Q: The target is a DUF504 domain-containing protein from Methanoculleus, possibly a single domain of it: MRTSHRLLLRLYHDPGYDFSRVEIEYVDRGAPGDRSTVQGDRVLALDAQYLEVDAGTHVASIPYHRVRRILYDGGTVWERGAPPAAGRGKPEGP

The starting binder is an antibody Fv, with its heavy chain (HC) and light chain (LC) each numbered sequentially: VH: QVQLQQPGAELVKPGASVKLSCKASGYTFDNQIIHWVKQRPGRGLEWIGRINTHNDRTAYNEKFKSKATLTVDKPSSTAYMALSSLTSADSAVYYCARLVRYGDKWDDYWGQGTTLTVSS VL: QAVVTQESALTTSPGETVTLTCRSSTGAVTTSNGPNWVQEKPDHLFTGLIGGTSNRIPGVPARFSGSLIGDKAALTITGGQTEDEAIYFCALEYDEQLVFGGGTKLTVL

This is the structural model for those sequences.
Amino acid sequence: MRTSHRLLLRLYHDPGYDFSRVEIEYVDRGAPGDRSTVQGDRVLALDAQYLEVDAGTHVASIPYHRVRRILYDGGTVWERGAPPAAGRGKPEGP
Amino acid sequence: QVQLQQPGAELVKPGASVKLSCKASGYTFDNQIIHWVKQRPGRGLEWIGRINTHNDRTAYNEKFKSKATLTVDKPSSTAYMALSSLTSADSAVYYCARLVRYGDKWDDYWGQGTTLTVSS
Amino acid sequence: QAVVTQESALTTSPGETVTLTCRSSTGAVTTSNGPNWVQEKPDHLFTGLIGGTSNRIPGVPARFSGSLIGDKAALTITGGQTEDEAIYFCALEYDEQLVFGGGTKLTVL
Repeated sequence: MRTSHRLLLRLYHDPGYDFSRVEIEYVDRGAPGDRSTVQGDRVLALDAQYLEVDAGTHVASIPYHRVRRILYDGGTVWERGAPPAAGRGKPEGP
Repeated sequence: QVQLQQPGAELVKPGASVKLSCKASGYTFDNQIIHWVKQRPGRGLEWIGRINTHNDRTAYNEKFKSKATLTVDKPSSTAYMALSSLTSADSAVYYCARLVRYGDKWDDYWGQGTTLTVSS
Repeated sequence: QAVVTQESALTTSPGETVTLTCRSSTGAVTTSNGPNWVQEKPDHLFTGLIGGTSNRIPGVPARFSGSLIGDKAALTITGGQTEDEAIYFCALEYDEQLVFGGGTKLTVL
């Protein structure tokens, strides 16, 4: 299981978090900066291989390996390629 | 085979209401976005609105907010568009469509359209 | 509300390359706007061609390609065929909304 997927599941199931305060930044080639962001309240499912999101006009299935950054209340809580933070460690994704 | 099935025609009187159907088959109806589009005789397409089948969340073209109501019935895998206070201006072909993205791959699917005739 | 503009009509010949364009009144078209392209043939037969700027829908012939050229979306038909005579709509996405262009009638002579 990718570390981004594991973190999203934790944020979703842990009653100490409100998933609507999550933001997910992912690779979206051709978009400005090759990135797009989706709010947690637009996430429809956290499947085994990908998350499904309401991207406005379509449902997008985003593989977890395309997730670049996860934010909570505007603060980064996971980022691809970042060193693990001490005491709040989210492993880097594969 | 993904299909969106619509009745071919509906005939209604002015002032009445109608509920147009769009039945999905060949895929899971959950977690989809269904669009509705109006085409007047000749050409030209107008986007009416969309509905998310997971949470019933809708968005409408402002022009259609007082005319159209989008709903879904998950057990029957059917999306509906209700049109109220019908006039001859509502006579058109109405399509449902589904846009899907998986990674960099895209699909879209169009129903065959329902021809609505509003006539005394 | 955004206005989406397409050529009203274009004429081409079999074997030739033709490019249809799609412009937004709000500024340059980007991949955040889709763009999406659909073909209408007689008897209200709609077929999706391109989604997400350049992604050919499964089953669409390889002669159809989508791109961004300057500030516009473009649909290019390389080596057009007589059956490509149709009306082509672009649809631009603005968050949850779609806005269709007026459609381009392509005649193949």

Where does it sit?

A: It centres on the target's Gly56 to Ser61, a loop running into a strand, with Asp28, Arg42, Glu52, Asp54 and Arg66 supplying charges around it. Every structure and binding outcome here is a computer prediction, not a measurement.

Q: Does HC R57I give better predicted affinity than the starting design, our parent?

A: No, poorer. Arg57 in CDR-H2 sits near the target's like-charged Arg42. Isoleucine removes that repulsion but finds no steady contact, and the salt bridge from HC Arg101 to target Asp28 disappears. The cost may lie in such indirect shifts.

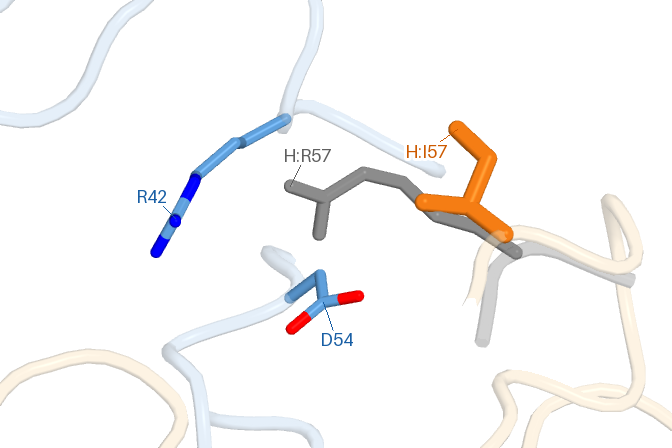
HC R57I near target Arg42 and Asp54, with the old side chain gray, the new one orange and target residues blue. Throughout, dashed lines are the polar contacts of just the one model drawn; the text follows the consensus of the predictions, so the two can differ.

Q: Is the HC I33V + HC D104V variant predicted to bind worse than the parent?

A: Yes, far worse, and the model cannot place it reliably. In the parent, Ile33 in CDR-H1 rests against target Asp54 and Thr57 to Val59, while Asp104 in CDR-H3 pairs with target Arg66. Either loss could be responsible.

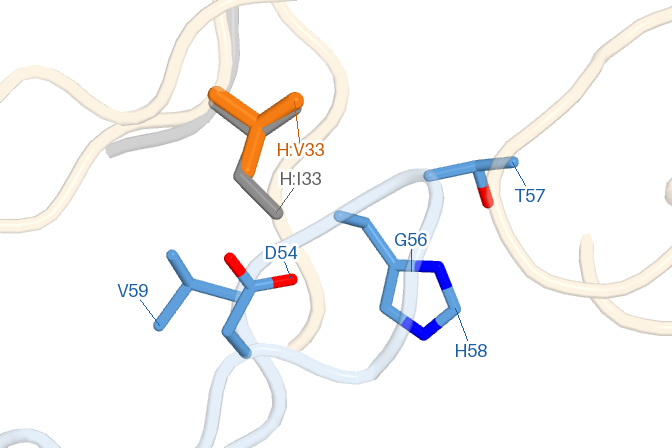
HC I33V with target Asp54 and Gly56 to Val59.

Q: If we introduce HC I33Q alone, should we expect improvement?

A: No, expect a large decline. Glutamine still touches target Thr57 to Val59 and hydrogen-bonds to Asp54 and the Gly56 backbone, but HC Asn52 loses its own bond to Asp54. A polar group probably suits this packed spot less than a hydrocarbon does.

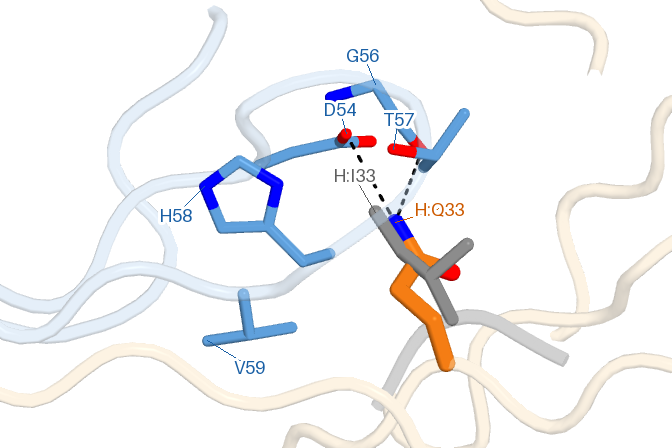
HC I33Q with target Asp54 and Gly56 to Val59.

Q: If we make LC T31V, do we lose predicted affinity?

A: Yes, it falls. Valine in CDR-L1 still lies against target Gly30, but it lacks the hydroxyl that lets threonine bond to that residue's backbone, which likely explains the drop.

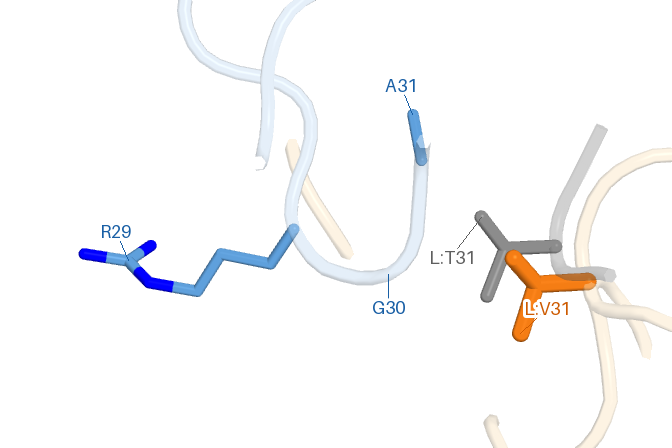
LC T31V beside target Arg29, Gly30 and Ala31.

Q: Is the predicted effect of HC Y102R + LC E96N enhancing, neutral or detrimental?

A: Detrimental. In CDR-H3, arginine keeps the tyrosine's contact with target Ser61 but not with Tyr50. In CDR-L3, neutral asparagine gives up the glutamate's salt bridge to target Arg42, though it also ends a repulsion with Asp54. Their effects cannot be separated.

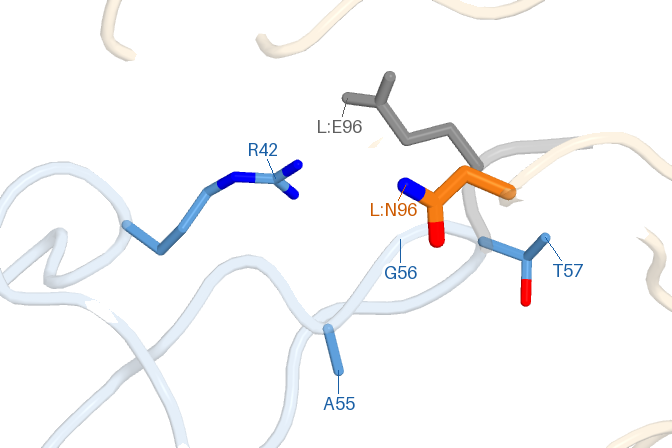
LC E96N with target Arg42 and Ala55 to Thr57.

Q: Does HC V100R + HC R101K give better predicted affinity than the parent?

A: Yes, better, so this becomes the parent. Val100 in CDR-H3 only grazes the target, whereas arginine reaches Glu52 for a salt bridge, lies along Val59 and hydrogen-bonds to Ser61. Lys101 keeps the bridge to target Asp28 and the backbone bonds to Val59 and Ser61, without crowding positive Arg66. Both may help, although HC Asn31 loses its bond to target Glu52.

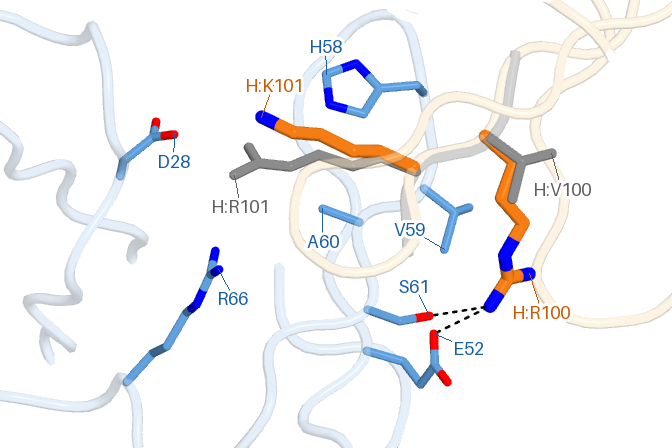
HC V100R + HC R101K among target Asp28, Glu52, Val59, Ser61 and Arg66.

Q: Is HC N31R predicted to bind worse than this new parent?

A: No, better, and it is carried forward. Asn31 in CDR-H1 now touches only target Leu44. Arginine extends across Leu44 and Ala45 and forms salt bridges with Asp47 and Glu52. A long, positive side chain appears well matched to this acidic patch.

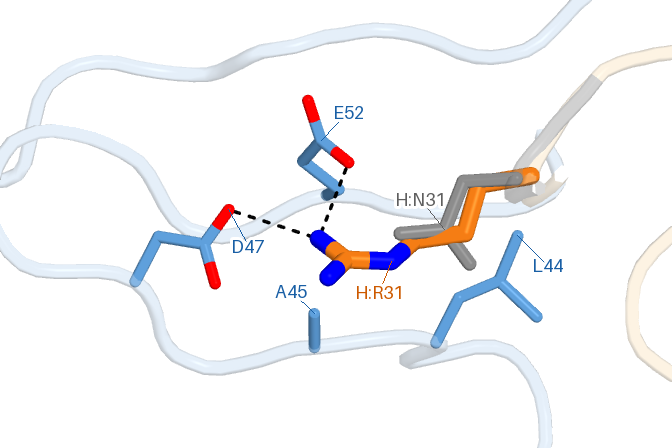
HC N31R with target Leu44, Ala45, Asp47 and Glu52.

Q: Should we expect HC I33Y to improve the binder?

A: No, expect a steep decline. Tyrosine keeps the isoleucine's contacts, adds target Gly56 and hydrogen-bonds to Asp54, but HC Arg50 loses its salt bridge to that aspartate. Like glutamine, this longer, polar side chain seems to displace a neighbour.

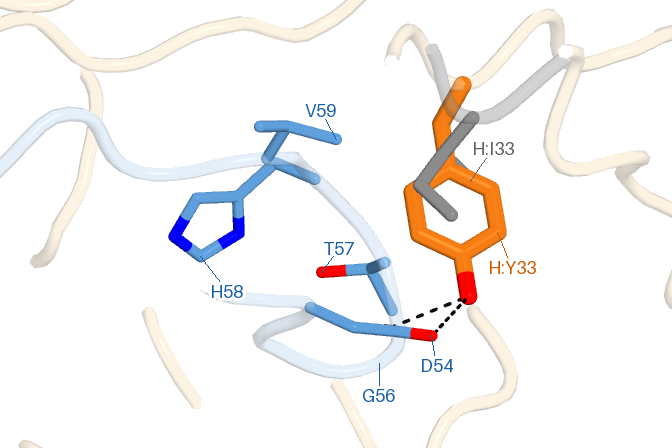
HC I33Y with target Asp54 and Gly56 to Val59.

Q: If we make HC K101E, does predicted affinity drop?

A: Yes. The backbone bonds to target Val59 and Ser61 survive, and a hydrogen bond to His58 appears, but the salt bridge with Asp28 turns into a repulsion. That reversal probably outweighs the gain.

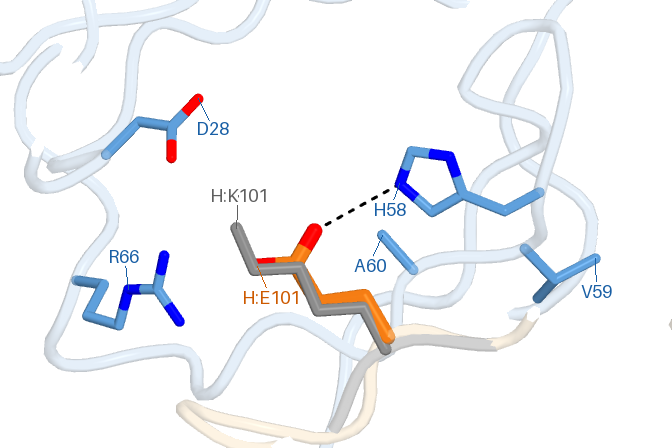
HC K101E with target Asp28, His58, Val59 and Ala60.

Q: How would you classify the predicted effect of HC R57W?

A: Neutral, so the parent stays. Tryptophan lies against target Arg42 instead of repelling it. Given the isoleucine result, this position may need a large side chain more than a particular charge.

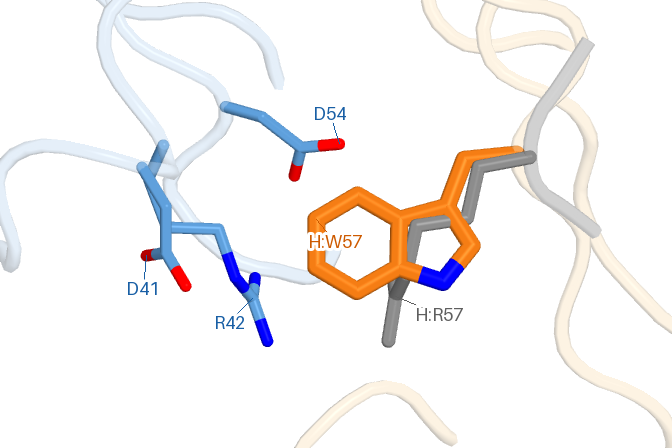
HC R57W near target Asp41, Arg42 and Asp54.

Q: Does LC E93A give better predicted affinity than the parent?

A: Yes, and it becomes the parent. Alanine in CDR-L3 gives up the glutamate's hydrogen bond to target Thr57 but still touches it. HC Leu99 replaces LC Leu98 against Thr57, and LC Thr30 takes over from LC Thr31 at target Gly30. These contacts do not clearly explain the gain, though burying a charge beside Thr57 may be costly.

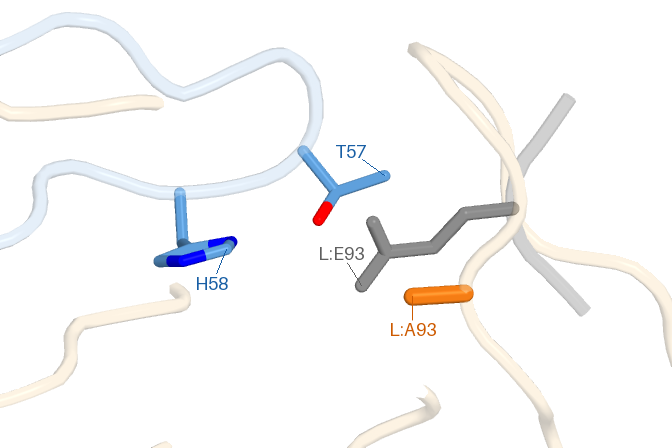
LC E93A beside target Thr57 and His58.

Q: Is the HC D104E variant predicted to be a worse binder?

A: Yes, worse. The longer acid trades the salt bridge with target Arg66 for one with Arg29, while LC Thr30 and Ser32 lose contacts with target Gly30 and Ala31. Reach seems to matter as well as charge.

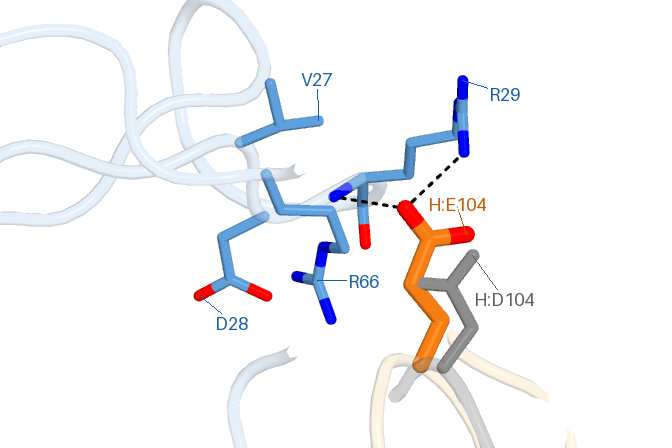
HC D104E with target Asp28, Arg29 and Arg66.

Q: If we introduce HC R50K, should we expect improvement?

A: No, expect a decline. Lysine in CDR-H2 keeps the bond to the target's Gly56 backbone and avoids repelling Arg42, but it loses the salt bridge to Asp54. Arginine's broad guanidinium group can probably serve both Gly56 and Asp54 where a single amine cannot.

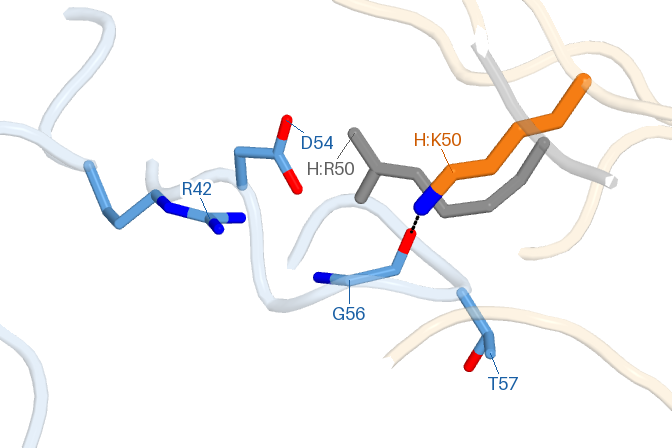
HC R50K with target Arg42, Asp54 and Gly56.

Q: Do we lose predicted affinity with HC D104L?

A: Yes, we do. Leucine rests against target Arg66 but cannot pair with its charge, and it leaves Arg29. Together with the glutamate result, this suggests that the bridge to Arg66 is what counts.

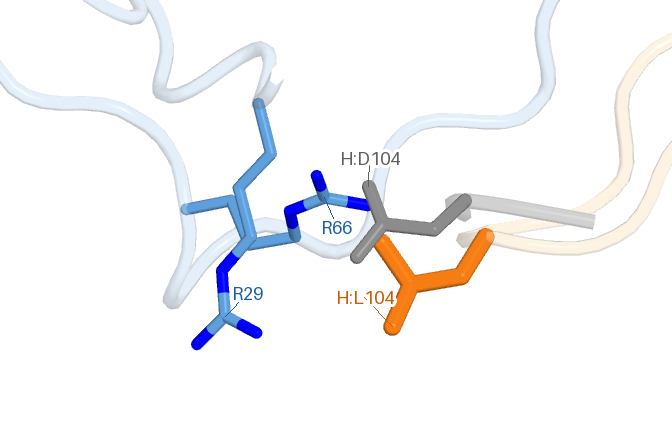
HC D104L with target Arg29 and Arg66.

Q: Is LC S32G predicted to be enhancing, neutral or detrimental?

A: Detrimental. Serine in CDR-L1 touches target Gly30 and Ala31, while glycine holds no lasting contact. LC Asp95 also loses its backbone bond to target Thr57. Added flexibility may loosen the light chain's fit.

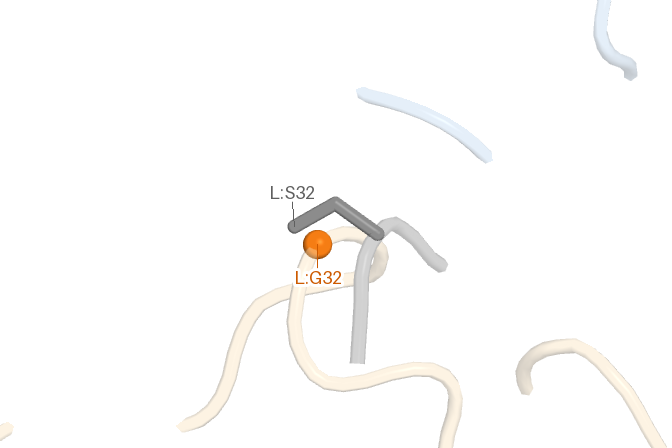
LC S32G, with the old binder overlaid on the new pose and no target residue near enough to draw.

Q: Does HC Y102P give better predicted affinity than the parent?

A: No, poorer. Proline only brushes target Ser61, where tyrosine makes firm contact, and HC Asp104 leaves target Arg29. Proline's rigid ring may also strain CDR-H3 between residues that bond to the target's backbone.

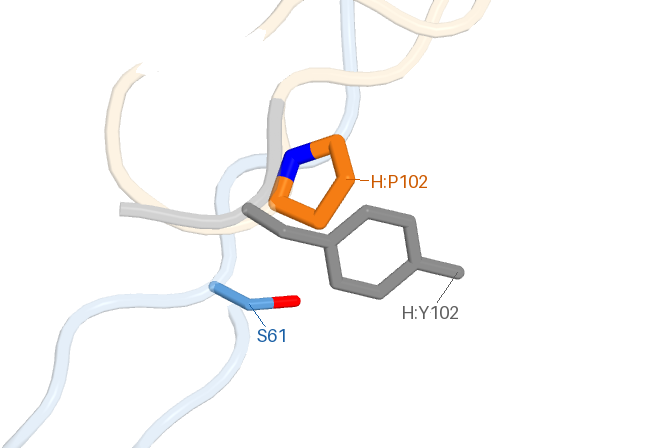
HC Y102P beside target Ser61.

Q: Is HC I33V + LC D95S predicted to bind worse than the parent?

A: Yes, worse. The shorter valine keeps target Thr57 and His58 but no longer reaches Val59. In CDR-L3, serine loses the backbone bond that Asp95 makes with target Thr57. Neither mutation is tested alone, so either may be responsible.

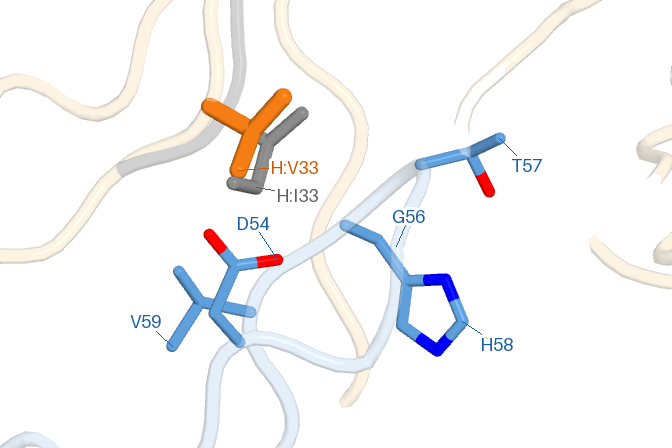
HC I33V with target Asp54 and Gly56 to Val59.

Q: Which design is best overall?

A: The one carrying HC N31R + HC V100R + HC R101K + LC E93A. It has a confidently modelled interface and is predicted to bind far better than the start: VH: QVQLQQPGAELVKPGASVKLSCKASGYTFDRQIIHWVKQRPGRGLEWIGRINTHNDRTAYNEKFKSKATLTVDKPSSTAYMALSSLTSADSAVYYCARLRKYGDKWDDYWGQGTTLTVSS VL: QAVVTQESALTTSPGETVTLTCRSSTGAVTTSNGPNWVQEKPDHLFTGLIGGTSNRIPGVPARFSGSLIGDKAALTITGGQTEDEAIYFCALAYDEQLVFGGGTKLTVL

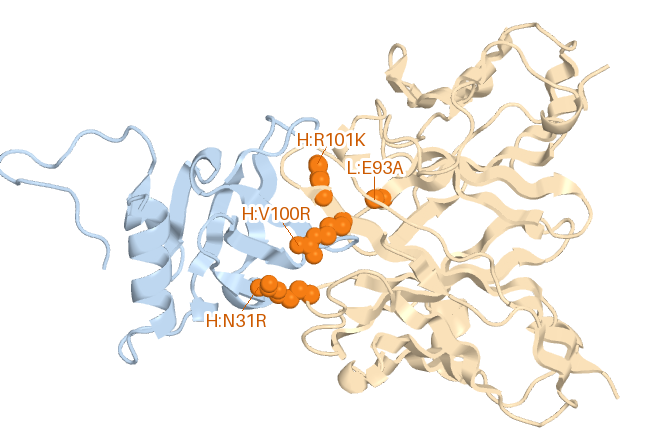
The final complex, with the target pale blue, the binder pale orange and side chains that differ from the start as orange spheres.

Q: What does this target want from a binder?

A: The predictions favor a snug fit around the target's Thr57 to Ser61, with isoleucine at HC 33, a small uncharged residue at LC 93, and backbone bonds from CDR-H3 to the strand.

Around that core, they favor matched charges. Arginines at HC 31 and 100 meet the target's Asp47 and Glu52 patch, HC Lys101 meets Asp28, and HC Arg50 meets Asp54. HC Asp104 pairs with target Arg66, and LC Glu96 with Arg42, though the latter is never tested alone. Small hydroxyl side chains in CDR-L1 suit the target's Gly30 loop, and HC 57 accepts arginine or tryptophan.

They disfavor longer polar residues at HC 33, an acid at HC 101, proline at HC 102 and glycine at LC 32. Even swaps that preserve charge fare worse at HC 50 and 104, where the salt bridges appear to depend on side-chain length and shape.